# Mutating a minibinder against a bacterial response regulator

The starting design is an 82-residue minibinder that meets its target through two helices and the loop between them. The target is a response regulator transcription factor from Alphaproteobacteria, possibly just one domain of it. Every structure and binding effect described here is computed rather than measured.

Target: MKQTATRNGNRILIVDDDDDFRQILSQQMQLHEGFVATQVATAADALRESRNNSYDFIILDVGLPDMDGREACRVMRRNGVTTPIIMLTGADTEVDTILGLDSGANDYVTKPFRIEVLLARIRALDH

Starting design: SLSPEELKKNLKKAVLKDADIGKHTKLLKEAMEFVDEMTTKEKFEKALKEVEKIHEEAEKKGLSEKETIEKILEALKKVAKQ

Folding the sequences together gives this model.
Amino acid sequence: MKQTATRNGNRILIVDDDDDFRQILSQQMQLHEGFVATQVATAADALRESRNNSYDFIILDVGLPDMDGREACRVMRRNGVTTPIIMLTGADTEVDTILGLDSGANDYVTKPFRIEVLLARIRALDH
Amino acid sequence: SLSPEELKKNLKKAVLKDADIGKHTKLLKEAMEFVDEMTTKEKFEKALKEVEKIHEEAEKKGLSEKETIEKILEALKKVAKQ
């Protein structure tokens, strides 16, 4: 059905090294917006996924084990990825804010958060 | 009249109601695992009733999010193991 093709716009890449967090976030995204989530734990895997597959949104943690998520975002943008990217951060610092402004990400959300906040940010970028 | 899949989805929504994402994630994951172990409409319906009751009690008594999730986890364990 053509409806399925118009709804293929719900693929999301979740990048976070916390397995429990990734699983809960993936379930919340599916339950509330019907996203189909691919989960990876490292920047290297995120870069591979963004090259090999189309995603409608990327949720990217700053604190990845192999690379700062902001640097991973910059690499994705240099590689031509135009997908909306929302960064997840811990406690804010001036250094994190400055680095985030230059990363090419579309928005930032501080952990912990209510799912409604993240969904509102996604809708603002998708609309 | 709801399918087991729809009941499972509703139960997961009820368990995650008002949760702060990035907080208590281990407890929430454990709760989701017990939901995933359930296969029958009877279990989903029973668990949903218990979870809804716990949320009402939490609101009335002002239970913390952690206390609420812990009560939910206990109820889910009991239903899953019946």
């Amino acid at each position: 059905m053509k409806q399925t093709a118009t709804r293929n716009g719900n693929r999301i890449l979740i990048v976070d090294d916390d397995d429990d967090f990734r699983q809960i976030l993936s379930q919340q995204m599916q339950l509330h917006e019907g996203f189909v989530a691919t989960q990876v734990a490292t920047a290297a895997d995120a870069l591979r996924e963004s090259r090999n597959n189309s995603y409608d949104f990327i949720i990217l943690d700053v604190g990845l084990p192999d690379m700062d998520g902001r640097e991973a975002c910059r690499v994705m943008r240099r590689n031509g990825v135009t997908t909306p990217i929302i960064m997840l951060t811990g406690a804010d610092t001036e250094v994190d804010t400055i680095l985030g402004l230059d990363s090419g990400a579309n928005d930032y959300v501080t952990k912990p958060f209510r799912i409604e906040v993240l969904l509102a940010r996604i809708r603002a970028l998708d609309h | 009249s709801l399918s087991p899949e729809e009941l499972k989805k509703n139960l997961k929504k009820a368990v995650l109601k008002d949760a702060d994402i990035g907080k208590h994630t281990k407890l929430l994951k454990e709760a989701m695992e017990f939901v995933d172990e359930m296969t029958t409409k009877e279990k989903f319906e029973k668990a949903l009733k218990e979870v809804e009751k716990i949320h009402e009690e939490a609101e009335k008594k002002g239970l913390s999010e952690k206390e609420t999730i812990e009560k939910i986890l206990e109820a889910l364990k009991k239903v899953a193991k019946q």

In the binder's first helix, Lys9, Lys12 and Lys13 surround target Leu31, while Leu16 rests on target Ile24 and Gln28. From the loop, Ile21 contacts target Phe21, Ile24, Gln28, Phe113 and Ile115, and Asp18 pairs with target Arg114. The second helix runs along the target from Asp20 to Gln27.

Each round mutates the parent, the best design so far, which stays in place unless outperformed.

## Round 1: L16I, G22A

What do L16I and G22A do together?

Result: They are predicted to be strongly deleterious, leaving no reliable pose. Branching near the backbone may spoil Leu16's fit against target Ile24 and Gln28, or alanine may restrict the loop where Gly22 grazes target Phe21 and Pro112.

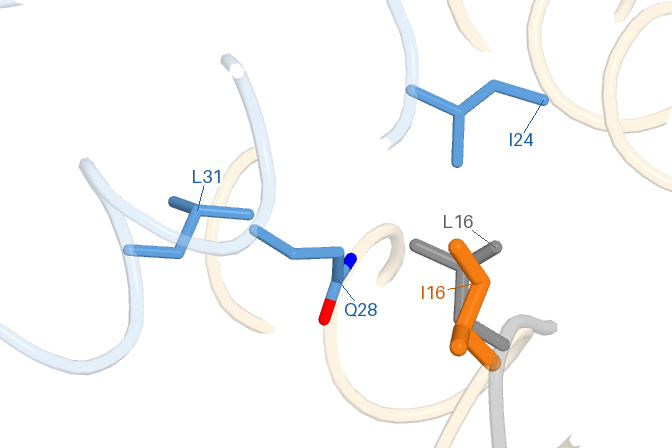
L16I near target Ile24, Gln28 and Leu31, with the old side chain gray, the new one orange and target residues blue. Dashes in these pictures mark polar contacts in a single prediction; the description keeps to bonds found in a majority of the models.

## Round 2: K12E

How does the charge reversal K12E fare?

Result: It comes out behind in the prediction. Glu12 hydrogen-bonds to target Gln27 but gives up lysine's packing on target Leu31. Covering that hydrophobic side chain may be worth more than the new bond.

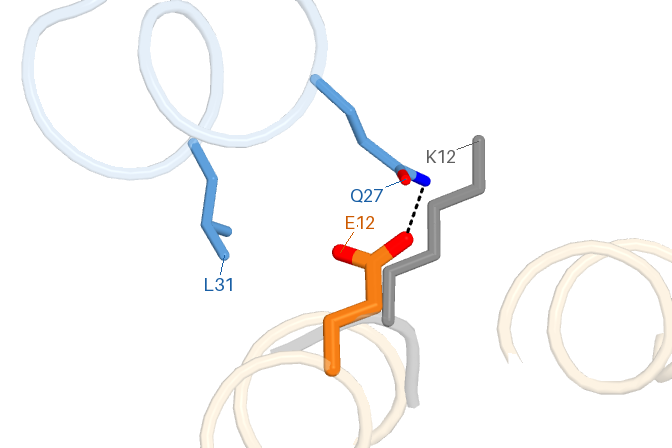
K12E with target Gln27 and Leu31.

## Round 3: K9W, K12V

What follows from K9W and K12V in the first helix?

Result: Binding is predicted to be much weaker, and no convincing complex forms. Both lysines lay against target Leu31, where bulky tryptophan or short, branched valine may fit less well than a flexible chain.

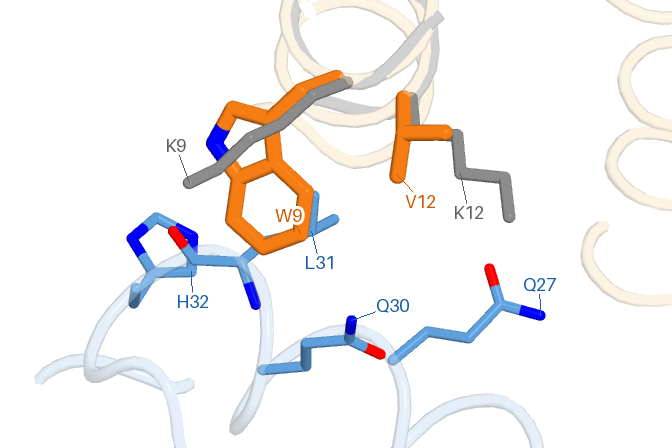
K9W and K12V laid onto the parent's pose, near target Gln27, Leu31 and His32.

## Round 4: I21E, T25A, L28K

How do I21E, T25A and L28K compare with the parent?

Result: They fall far behind in the prediction, with no dependable pose. Glu21 would bring charge into a largely hydrophobic pocket. Thr25's packing on target Asp20 and Phe21, and Leu28's on target Ile24, are also at stake, so the cause is unresolved.

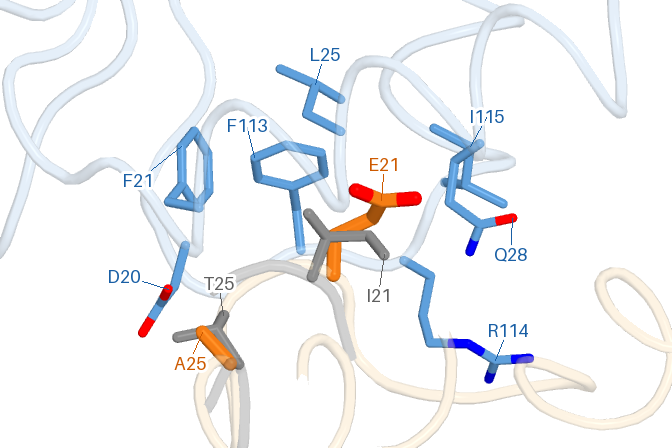
I21E and T25A laid onto the parent's pose, near target Asp20, Phe21, Phe113 and Ile115.

## Round 5: K9D, M32L

What is the effect of K9D with M32L?

Result: The pair is predicted to be beneficial and becomes the parent. Asp9 still touches target Leu31, while Leu32 only brushes target Ile24 and Gln27, where methionine packed on Gln27. Binder Ile21 loses contact with target Gln28. These contacts do not explain the gain.

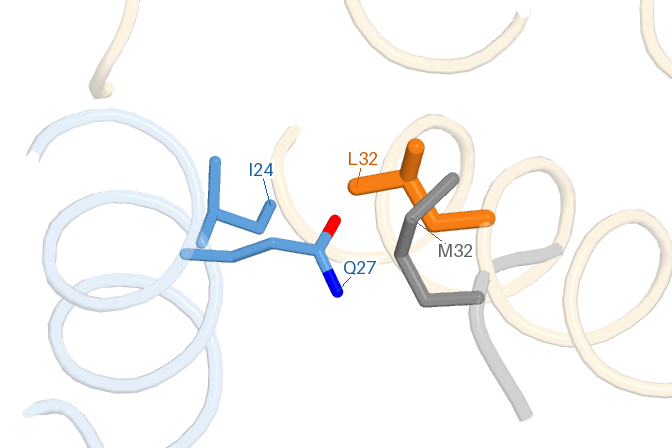
M32L with target Ile24 and Gln27.

## Round 6: K29L

What does K29L do in the second helix?

Result: It is predicted to be strongly deleterious, and the pose becomes uncertain. Besides packing, Lys29 made a salt bridge with target Asp20 and a hydrogen bond to target Gln23. Leucine can make neither, and this parent may depend on them.

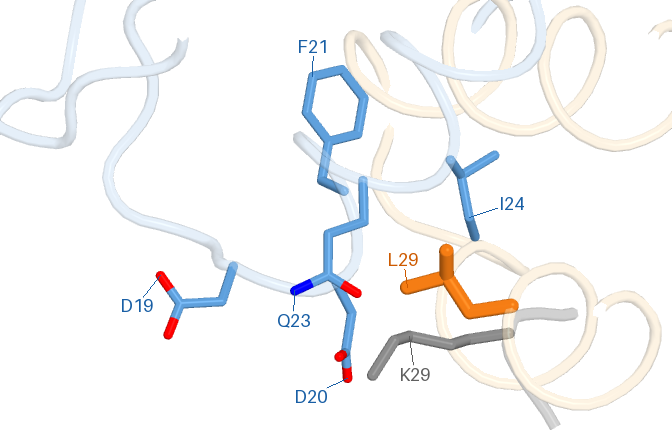
K29L laid onto the parent's pose, near target Asp20, Gln23 and Ile24.

## Round 7: L32F

How does the aromatic substitution L32F fare?

Result: It is predicted to bind much more weakly. Phe32 packs on target Ile24, and binder Leu16 and Asp20 gain contacts, but binder Asp18 loses its salt bridge with target Arg114. The ring may shift the binder unfavorably.

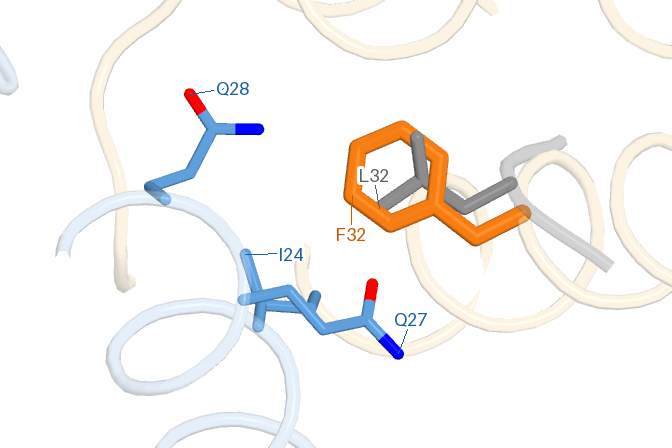
L32F with target Ile24, Gln27 and Gln28.

## Round 8: L16Y, G22L, T25Y

What happens with L16Y, G22L and T25Y?

Result: The prediction puts them far behind, without a trustworthy pose. Leu16 lay on target Gln28, Gly22 near target Phe21 and Pro112, and Thr25 on target Asp20 and Phe21. Enlarging all three may overcrowd the interface.

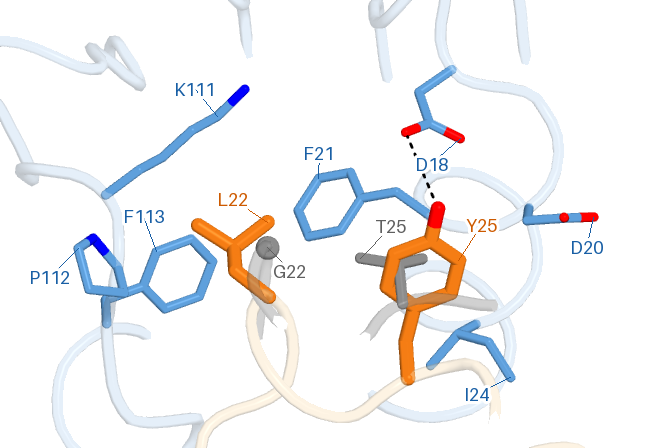
T25Y and G22L near target Asp20, Phe21, Ile24 and Pro112.

## Round 9: N10S

What does N10S do in the first helix?

Result: It is predicted to be neutral and is not kept. Neither asparagine nor serine maintains contact with the target, which probably explains the indifference.

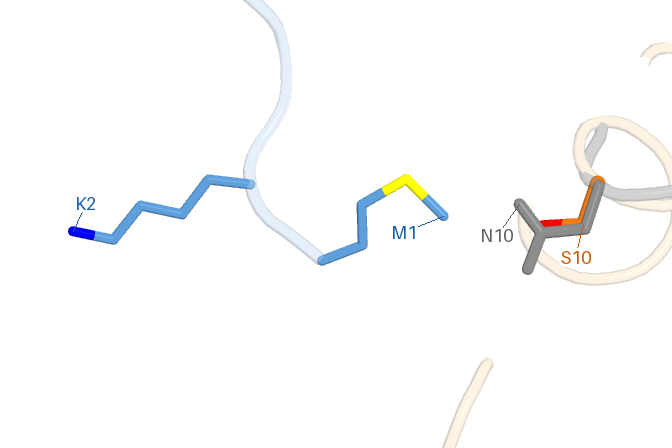
N10S with target Met1 and Lys2.

## Round 10: I21V

What comes of shortening a loop side chain with I21V?

Result: The variant is predicted to bind more tightly and becomes the parent. Val21 keeps the packing on target Phe21, Phe113 and Ile115 and the backbone hydrogen bond to Phe113, and adds target Leu25. The smaller side chain may seat better.

Elsewhere, binder Lys12, Leu28 and Lys29 gain contacts with target Gln27, Ile24 and Asp19, respectively, while binder Lys13 and Thr25 lose target His32 and Phe21.

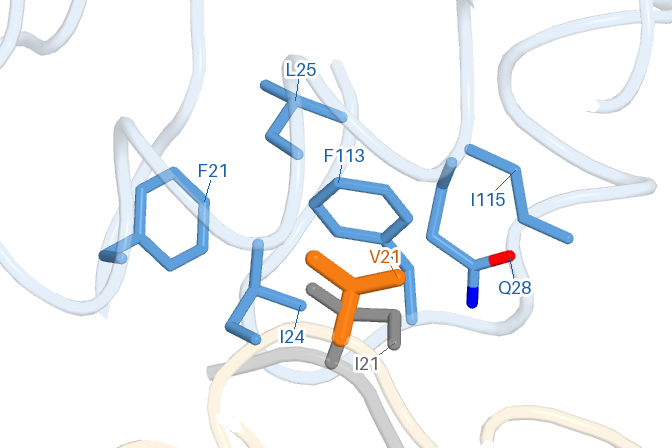
I21V among target Phe21, Leu25, Phe113 and Ile115.

## Round 11: K13L, D20L, K29L

How do three leucines, K13L, D20L and K29L, fare?

Result: They come out ahead in the prediction and are carried forward. Leu13 covers target His32 as well as Leu31. Leu20 packs on target Pro112, Phe113 and Arg114, which aspartate merely skimmed. Leu29 gives up salt bridges with target Asp19 and Asp20 but lies along target Asp20, Gln23 and Ile24.

Binder Lys26 now pairs with target Asp20, which may help explain why K29L is tolerated here, unlike in round 6. No single leucine can be credited.

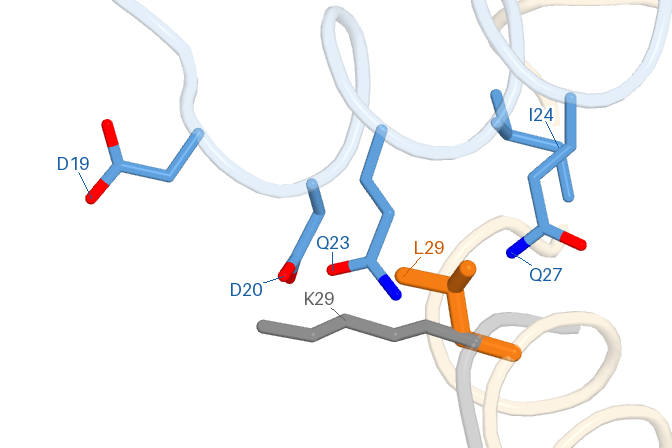
K29L with target Asp19, Asp20, Gln23 and Ile24.

## Round 12: L13D, A19Y

What do L13D and A19Y do together?

Result: Much weaker binding is predicted. Asp13 scarcely reaches target Leu31 and His32, and Tyr19 loses alanine's light contact with target Gln28, Phe113 and Arg114. Lost hydrophobic cover at position 13 is one plausible cause.

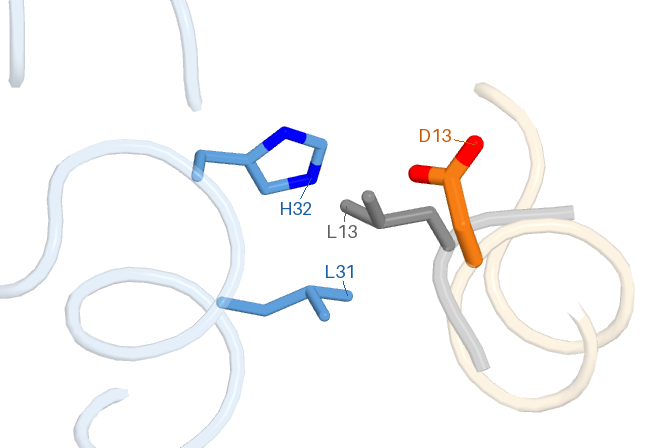
L13D with target Leu31 and His32.

## Round 13: N10S

What does N10S do in the current parent?

Result: The prediction is again essentially unchanged, so Asn10 stays. Neither side chain engages the target consistently.

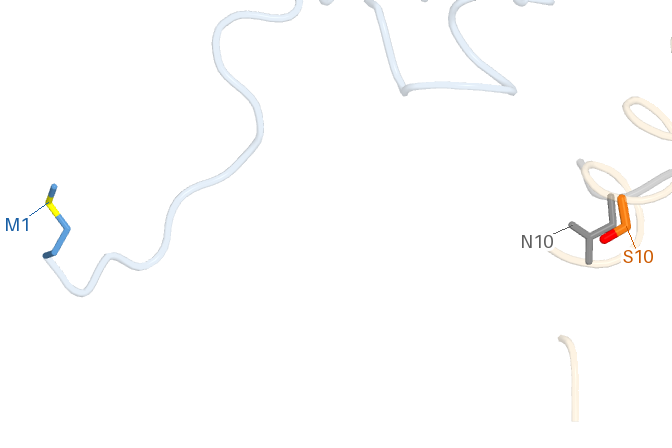
N10S with target Met1.

## Round 14: L20W, K23A, L32H

How does the combination of L20W, K23A and L32H perform?

Result: It is predicted to be strongly deleterious. Trp20 meets the same target residues as leucine, Ala23 grazes target Pro112 as lysine did, and His32 hydrogen-bonds to target Gln27. The contacts offer no clear explanation, though a ring at position 32 also fared poorly in round 7.

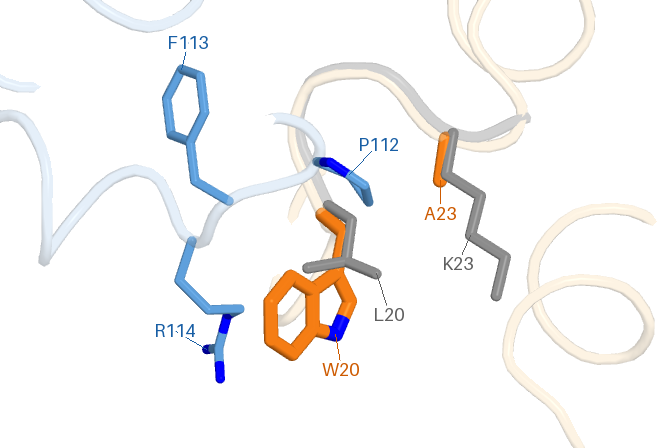
L20W and K23A with target Pro112, Phe113 and Arg114.

## Round 15: K12R, G22E

What follows from K12R and G22E?

Result: The pair comes out far behind in the prediction. Arg12 retains contact with target Leu31, while Glu22 packs on target Phe21 and forms a salt bridge with target Lys111. However, binder Asp18 now lies near target Glu116. That repulsion, or losing glycine's flexibility, may outweigh the gains.

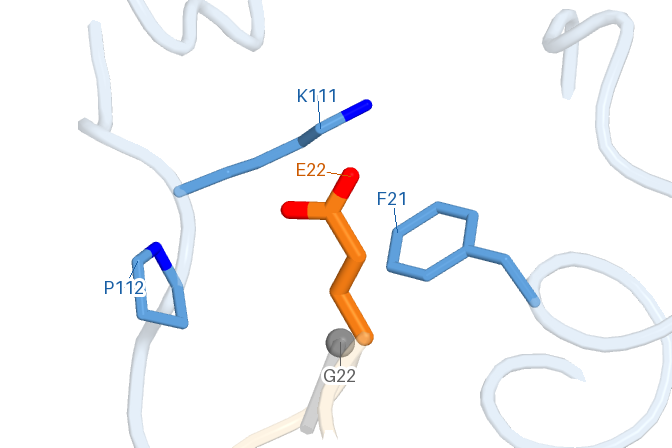
G22E with target Phe21, Lys111 and Pro112.

## Round 16: V21N, L32E

How do the polar substitutions V21N and L32E fare?

Result: They are predicted to bind far more weakly, with no credible pose. Asparagine probably suits Val21's hydrophobic pocket poorly, though Glu32 may contribute by placing charge where leucine brushed target Ile24 and Gln27.

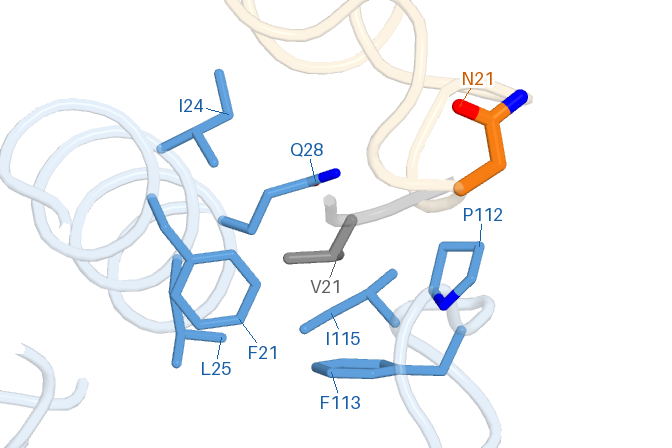
V21N laid onto the parent's pose, near target Phe21, Leu25, Phe113 and Ile115.

## The best design

The round 11 design is best overall, carrying K9D, K13L, D20L, I21V, K29L and M32L. It is predicted to bind far more tightly than the start, with a confidently modelled interface.

Final design: SLSPEELKDNLKLAVLKDALVGKHTKLLLEALEFVDEMTTKEKFEKALKEVEKIHEEAEKKGLSEKETIEKILEALKKVAKQ

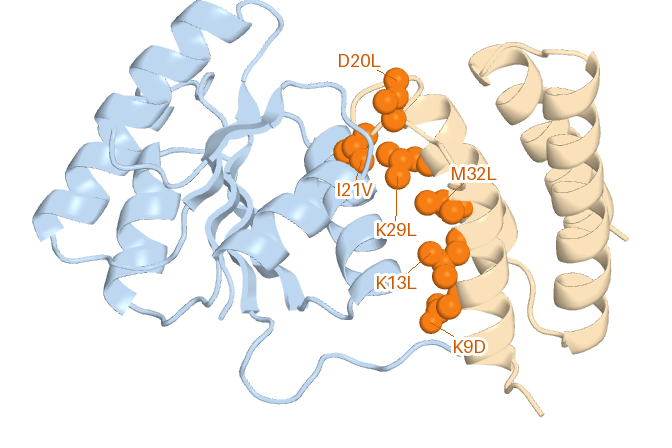
The whole final complex, with the target pale blue, the binder pale orange and side chains that differ from the start as orange spheres.

## What this target wants

The predictions favor a compact hydrophobic side chain at binder position 21, with valine ahead of isoleucine, nestled among target Phe21, Leu25, Phe113 and Ile115. Beside it, Leu20 covers target Pro112 through Arg114.

In the first helix, the favored design covers target Leu31 with Lys12, Leu13 and Asp9, which also pairs with target Lys2. Leu16 rests on target Ile24 and Gln28. In the second helix, Thr25 and Leu29 pack on target Asp20 and Ile24, while Lys26 supplies Asp20 with a positive partner.

The predictions disfavor Glu12, Phe32 and removing Lys29's charge without compensation. Less certainly, since these mutations came in combinations, they argue against polar residues at 21, aspartate at 13, and replacing Leu16 or Gly22. An added hydrogen bond or salt bridge does not by itself ensure tighter predicted binding.